# Binding a histidine-centered helical surface: a minibinder, substitution by substitution

The most distinctive residue at this site is a histidine. The target is an HPt domain-containing protein from unclassified *Treponema*, and in HPt domains a conserved histidine typically carries the phosphoryl group in signaling relays.

Target sequence: MTVKEVYEQTNSDYEDAMERLGSEKLISKYLLKFMDLTDYSDMINSIQIKDWDGGFKASHNLKGIALNMSFTELARSGSELCDTMRHGAPKTDISELVSKVSSDYKTIMNILEKYKEEM

That histidine is H60. Around it lie the lysines K25, K29, K33 and K63, the polar N68, and a greasy stretch that includes L21, L26, Y30, F34, I65 and M69. The surface therefore offers a binder both positive charge and hydrophobic area.

The binder is a 74-residue minibinder that meets this surface mainly with its helices 2 and 3.

Starting design: MTEAEQRARFERAAREARERLAELYEEGRGRGHDDIDFLDWMLDVAGRSSVDGHPDVMAVVERWIRQIERELAQ

In silico complex, binder last:
Amino acid sequence: MTVKEVYEQTNSDYEDAMERLGSEKLISKYLLKFMDLTDYSDMINSIQIKDWDGGFKASHNLKGIALNMSFTELARSGSELCDTMRHGAPKTDISELVSKVSSDYKTIMNILEKYKEEM
Amino acid sequence: MTEAEQRARFERAAREARERLAELYEEGRGRGHDDIDFLDWMLDVAGRSSVDGHPDVMAVVERWIRQIERELAQ
């Protein structure tokens, strides 16, 4: 699997990633390092215990990295979820937003696992 | 250049870049913090990695710093 195929299979913006990072070699390095981030699990755990400041910080970090790695769907869903916790407890039920972020994140992780195995 | 000299060069450049990013963060009143946090992550990963990739990382970091500077100057 190529770097371009990772972006195609995750419905993400390969050309934007090339503009930001300059080469597939550098993108590949940071694709593998994305798999080591704990922001997703920290976000989930914080939400479960109603730690909204922790949830905001973790989702904000996840969204920022997704934006800069050009993961289009996760950047969008992460931003929506992040905004619900910006000022403390969400005003509405966020379970569907959490499910969307989780789905987007797991799609990326499944493709990255396949990418890593084929290296 | 030796690997030790290459690493020392990177550490110096990374420290200077981090200092500049901190200044830009304050000047922008927090605007662009997503980009700044990402660049800090790139530098952290590079510091724990082979020296061969250091010039490529620094080229990206320096380009983004110049872009942030241009945006704040307007």
């Amino acid at each position: 699997m190529t770097v371009k195929e990772v972006y195609e299979q995750t419905n993400s913006d390969y050309e934007d990633a090339m503009e930001r990072l300059g080469s597939e070699k550098l993108i590949s390095k940071y694709l593998l390092k994305f798999m080591d981030l704990t922001d997703y699990s920290d976000m989930i755990n914080s939400i479960q215990i109603k730690d909204w400041d922790g949830g905001f910080k973790a989702s904000h970090n996840l969204k920022g990295i997704a934006l800069n790695m050009s993961f289009t769907e996760l950047a969008r869903s992460g931003s929506e979820l992040c905004d619900t916790m910006r000022h403390g407890a969400p005003k509405t039920d966020i379970s569907e937003l959490v499910s969307k972020v989780s789905s987007d994140y797991k799609t990326i992780m499944n493709i990255l696992e396949k990418y890593k195995e084929e290296m | 250049m030796t690997e030790a000299e290459q690493r020392a060069r990177f550490e110096r450049a990374a420290r200077e870049a981090r200092e500049r990013l901190a200044e830009l963060y304050e000047e922008g009143r927090g605007r662009g913090h997503d980009d700044i946090d990402f660049l800090d992550w790139m530098l952290d990963v590079a510091g724990r990695s082979s020296v061969d990739g250091h010039p490529d990382v620094m080229a990206v970091v320096e380009r983004w710093i110049r872009q942030i500077e241009r945006e704040l100057a307007q």

The structures and the binding outcomes described here all come from computation; nothing was measured. Each candidate is compared with the working design, meaning the best one so far.

## A46R

The first candidate swaps A46, in the binder's helix 2, for arginine, and it is computed to be strongly unfavorable. The alanine has only slight contact with the target's K29 and Y30. With arginine there, the model no longer settles on a reliable placement. A likely reason is that a long, positively charged side chain suits neither the limited space nor the nearby positive charge of K29. The working design keeps A46.

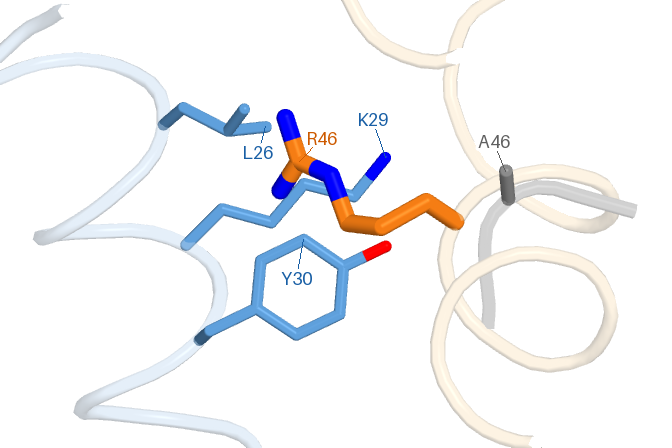
A46R, with the old alanine in gray, the new arginine in orange and the target's L26, K29 and Y30 in blue. Only one of the repeated predictions is pictured each time, with dashes for its possible hydrogen bonds; the discussion ignores those that don't recur across predictions.

## W64R

In helix 3, W64 becomes arginine, a substitution computed to be strongly favorable. The tryptophan's side chain hydrogen-bonds to the backbone of the target's R20 and lies against R20 and N68. The arginine holds no lasting contact with the target, so its own contacts do not explain the gain. Other parts of the binder do shift: D37 now hydrogen-bonds to H60, and W41 reaches I65 and M69, while D34 loses its contact with G64. Those changes may contribute, but the size of the effect remains partly unexplained. W64R enters the working design.

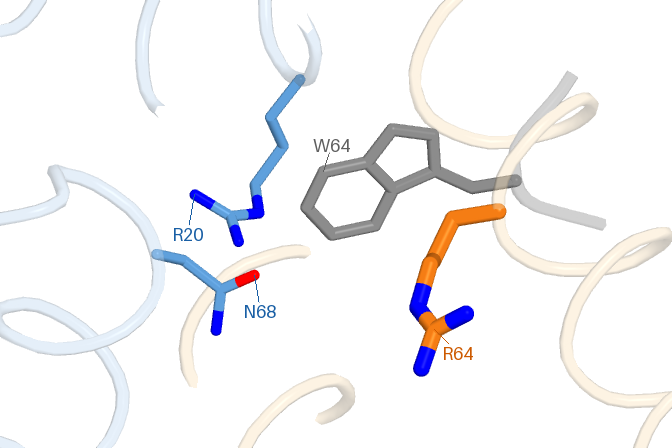
W64R beside the target's R20 and N68.

## D34P with V45K

Two helix 2 substitutions arrive together, D34P and V45K, and the pair is computed to be strongly unfavorable. D34 forms a salt bridge with the target's K63. Proline has no charge to offer, and what remains at this position is a hydrogen bond from the binder's own backbone to N68. V45 rests against Y30 and K33; as lysine it keeps only K33, a residue of the same charge. Lost charge pairing at one position and added repulsion at the other are both plausible causes, and this candidate cannot separate them. Neither substitution is kept.

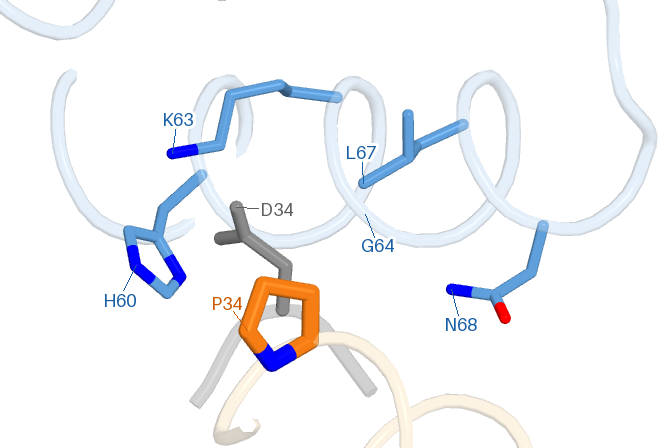
D34P beside the target's H60, K63, G64, L67 and N68.

## R31E with G53L

This candidate joins R31E, in the loop before helix 2, with G53L, in helix 3. Together they are computed to be favorable. Position 31 has no steady contact with the target as either arginine or glutamate. Position 53 does change: glycine, with no side chain, touches nothing, whereas leucine lies against L26 and the carbon chain of K29. Added hydrophobic contact is a reasonable explanation, though R31E was never tested alone. Both substitutions join the working design.

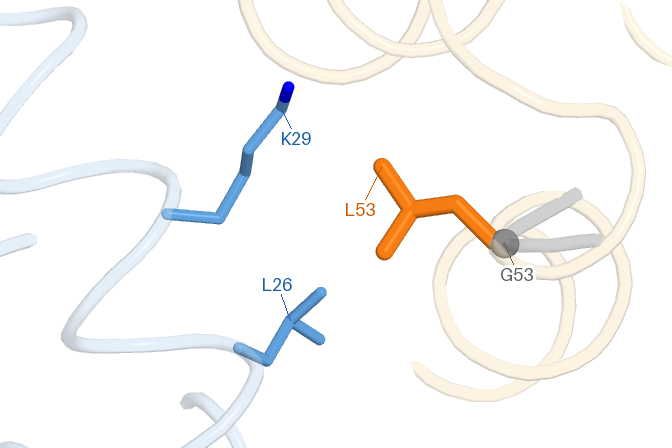
G53L beside the target's L26 and K29.

## R63E

R63, in helix 3, turns into glutamate here, and the result is computed to be strongly unfavorable. The arginine's side chain hydrogen-bonds to the backbone of the target's E19 and R20. Once it is replaced, the model finds no dependable arrangement. Glutamate reverses the charge and would sit near E19, which is also negative, so repulsion is a likely contributor. R63 stays.

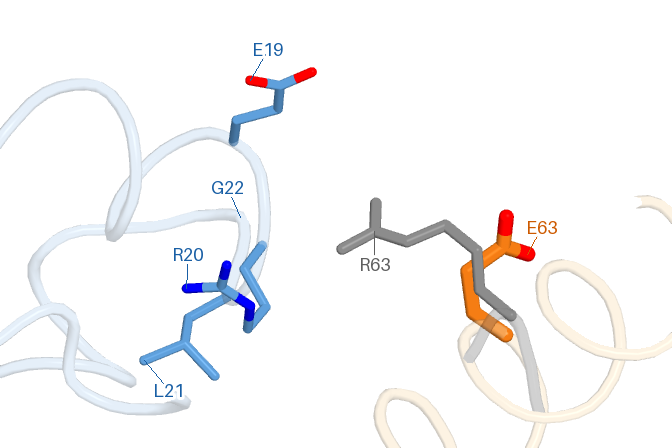
R63E beside the target's E19, R20, L21 and G22.

## H33L

At the start of helix 2, H33 gives way to leucine, which is computed to be strongly unfavorable. In the working design, H33 lies against H60, one aromatic ring near another. Leucine keeps no stable contact with the target. It is hydrophobic but not aromatic, and it cannot hydrogen-bond through its side chain, which may be why it fails to replace histidine here. The working design is unchanged.

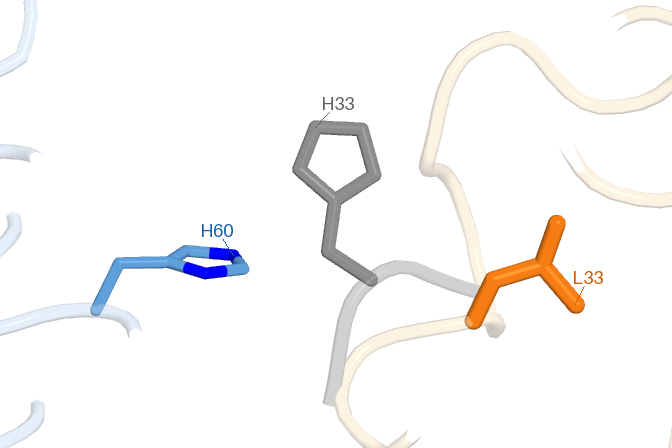
H33L beside the target's H60.

## M42D with R63N

M42D in helix 2 is paired with R63N in helix 3, and the combination is computed to be strongly unfavorable. M42 nestles against L21, L26 and Y30, and its backbone also hydrogen-bonds to Y30. R63 again supplies its side-chain hydrogen bonds to the backbone of E19 and R20. Neither replacement has a trustworthy placement in the model. Aspartate brings charge to a greasy patch, and asparagine is shorter than arginine and uncharged; either could be costly, and the two are not separated. Both original residues remain.

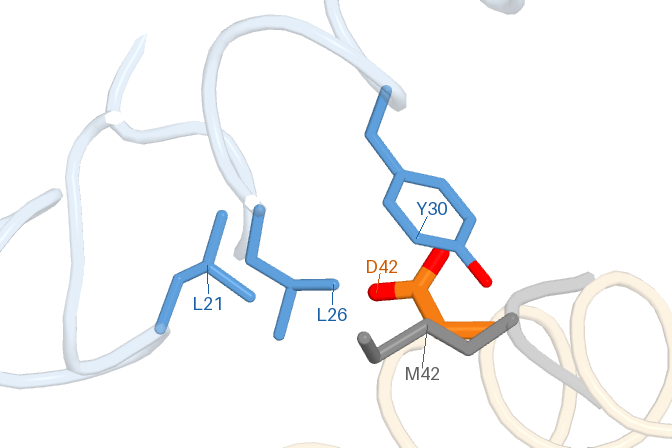
M42D beside the target's L21, L26 and Y30.

## D34A with M42N

Helix 2 changes at two places, D34A and M42N, and the outcome is computed to be strongly unfavorable. D34 currently pairs with K63 and also touches G64 and L67. M42 has the same hydrophobic contacts and backbone hydrogen bond as before. With both replaced, the predicted pose becomes unreliable. Alanine cannot pair with a lysine, and asparagine is a polar substitute among hydrophobic neighbors, so both losses may matter. Neither change is carried forward.

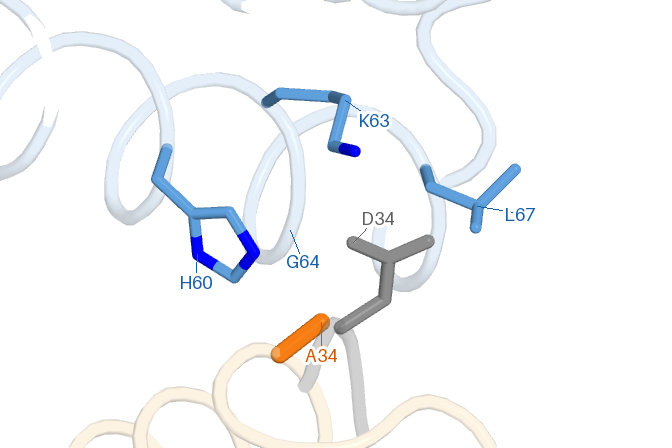
D34A beside the target's H60, K63, G64 and L67.

## D34H with E71R

Position 34 changes once more, now to histidine, alongside E71R in helix 3; the pair is computed to be favorable. D34H gives up the salt bridge with K63 and instead lies against H60 and G64. An aromatic ring beside H60 may compensate for the lost charge pairing. E71 touches nothing on the target, and neither does R71. Elsewhere, R64 gains a hydrogen bond to N68 and D56 reaches L26, while W41 loses F34 and M42 loses L21 and L26. Credit cannot be divided between the two substitutions, and both enter the working design.

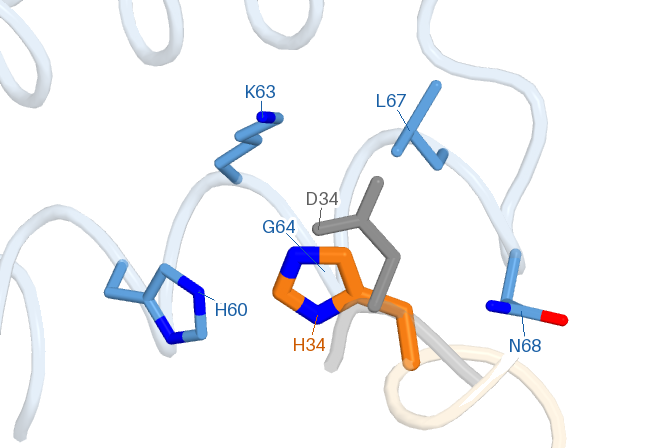
D34H beside the target's H60, K63, G64, L67 and N68.

## F38M with R63M

Methionine is placed at two positions, F38 in helix 2 and R63 in helix 3, and this is computed to be strongly unfavorable. F38 rests against N68 and M69. R63 now forms a salt bridge with E19 as well as a hydrogen bond to that residue's backbone. Neither methionine is placed with confidence. One loses an aromatic ring and the other a positive charge, and the pairing leaves their separate costs unknown. F38 and R63 both stay.

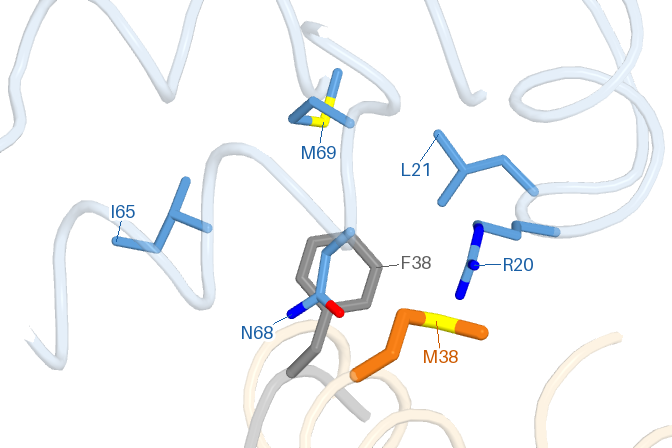
F38M beside the target's R20, L21, I65, N68 and M69.

## F38Y with M42V

F38Y and M42V, both in helix 2, are computed to be strongly unfavorable together. F38 still lies against N68 and M69, and M42 against Y30, with its backbone hydrogen bond in place. The new residues have no settled pose. Tyrosine keeps the ring but adds a polar hydroxyl, and valine is hydrophobic but shorter than methionine. Either mismatch could be responsible. The working design holds.

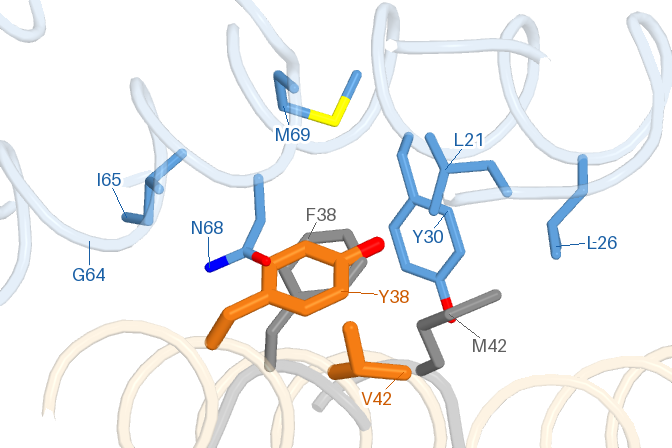
F38Y and M42V beside the target's L21, L26, Y30, G64, I65, N68 and M69.

## S49V

S49, in the loop after helix 2, becomes valine, and the change is computed to be strongly unfavorable. Serine hydrogen-bonds to the target's K29. Valine has only fleeting contact with K29 and K33, and L53 loses its hold on L26. Valine's side chain cannot hydrogen-bond, which probably explains part of the loss. Serine remains.

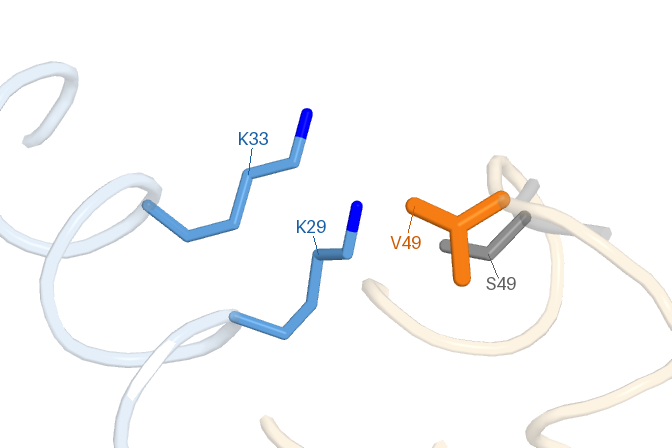
S49V beside the target's K29 and K33.

## D56A with R64H

Two helix 3 substitutions, D56A and R64H, are computed to be unfavorable as a pair, though less severely than many others here. D56 forms a salt bridge with K25 and touches L26; alanine only grazes L26. R64 lies against R20 despite their like charges, and hydrogen-bonds to N68; histidine keeps R20 but not N68. The lost polar contacts fit the result, even though W41 regains F34 and M42 regains L21. Neither substitution is adopted.

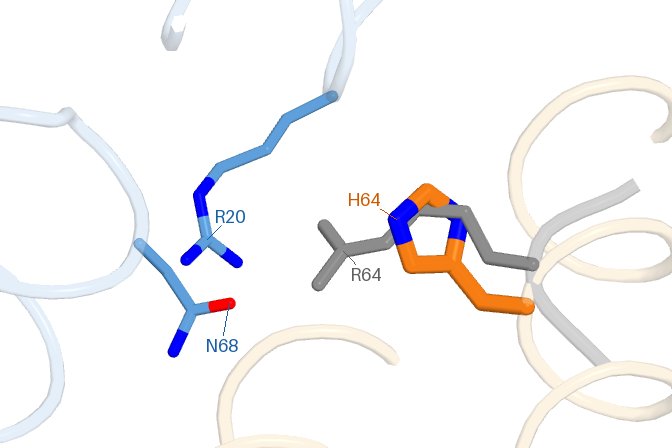
R64H beside the target's R20 and N68.

## W41D with V57I

W41D, in helix 2, comes with V57I, in helix 3, and the candidate is computed to be strongly unfavorable. W41 covers Y30, K33, L37 and I65, while V57 touches L26. Neither replacement yields a credible pose. Exchanging a large aromatic side chain for a small charged one is the more drastic change, so it is the likelier cause, but V57I was not tested alone. Both original residues stay.

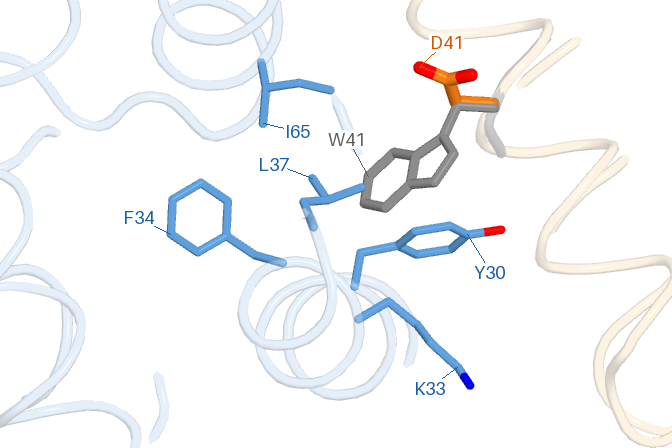
W41D beside the target's Y30, K33, F34, L37 and I65.

## R64P

Proline replaces R64 in helix 3, and this is computed to be strongly unfavorable. The arginine's contact with R20 and hydrogen bond to N68 have no reliable counterpart in the new model. Proline also tends to disrupt helices, which may add to the loss. R64 stays.

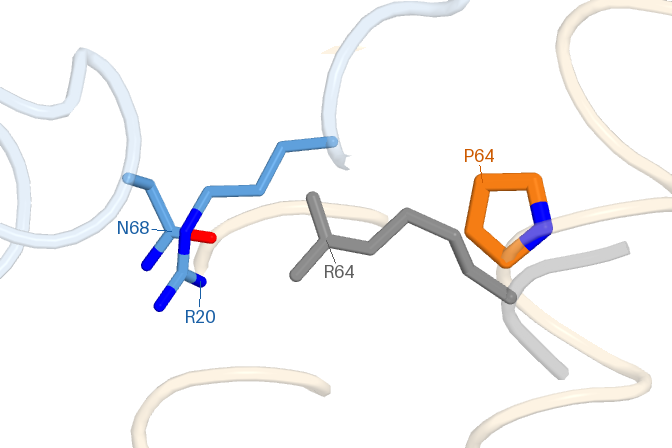
R64P beside the target's R20 and N68.

## D35S

The last candidate exchanges D35, in helix 2, for serine, which is computed to be strongly unfavorable. D35 hydrogen-bonds to N68, whereas the shorter, uncharged serine makes only glancing contact. The hydrogen bonds from S49 to K29 and from R64 to N68 vanish too. W41 gains F34 and M69, but these apparently do not compensate. D35 is retained.

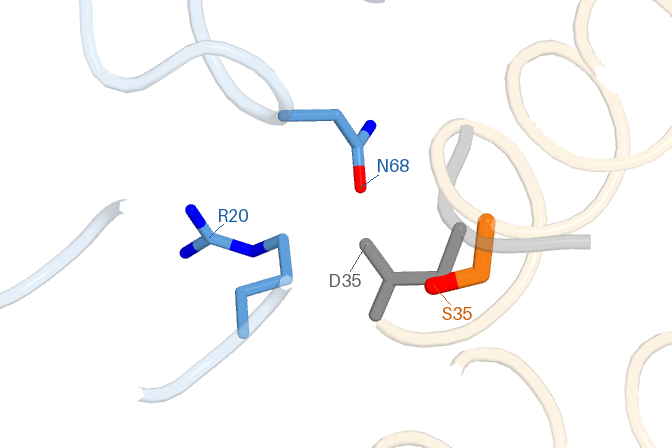
D35S beside the target's R20 and N68.

## The final design

The best design overall is therefore the D34H with E71R candidate, which also carries W64R, R31E and G53L. It is computed to be strongly favorable relative to the starting design, with a confidently predicted interface.

Final design: MTEAEQRARFERAAREARERLAELYEEGRGEGHHDIDFLDWMLDVAGRSSVDLHPDVMAVVERRIRQIERRLAQ

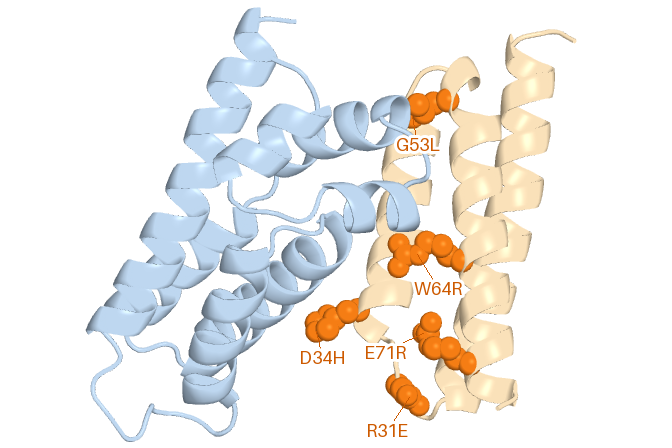
The whole final complex, with the target in pale blue, the binder in pale orange and the side chains that differ from the start as orange spheres.

## What this target wants from a binder

Near H60, the predictions favor histidine at position 33, where leucine fails. Histidine is also favored at 34, although it was only tested alongside E71R; proline and alanine there both appeared in losing pairs. Next to them, D35 should keep its hydrogen bond to N68.

The greasy middle of the site wants large hydrophobic side chains: F38, W41 and M42. Every replacement tried at these positions lost, but always in a pair, so the individual costs are uncertain. Leucine at 53 probably extends this contact toward L26. A46 should stay small.

At the edges, polar and charged residues matter. S49 reaches K29, and D56 pairs with K25, though D56 was only tested together with R64H. R63 should remain arginine to engage E19; glutamate fails there on its own. At 64, arginine is favored over tryptophan and proline, and probably over histidine.

The predictions advise against arginine at 46, negative charge at 63, and the loss of hydrogen-bonding side chains at 35 and 49.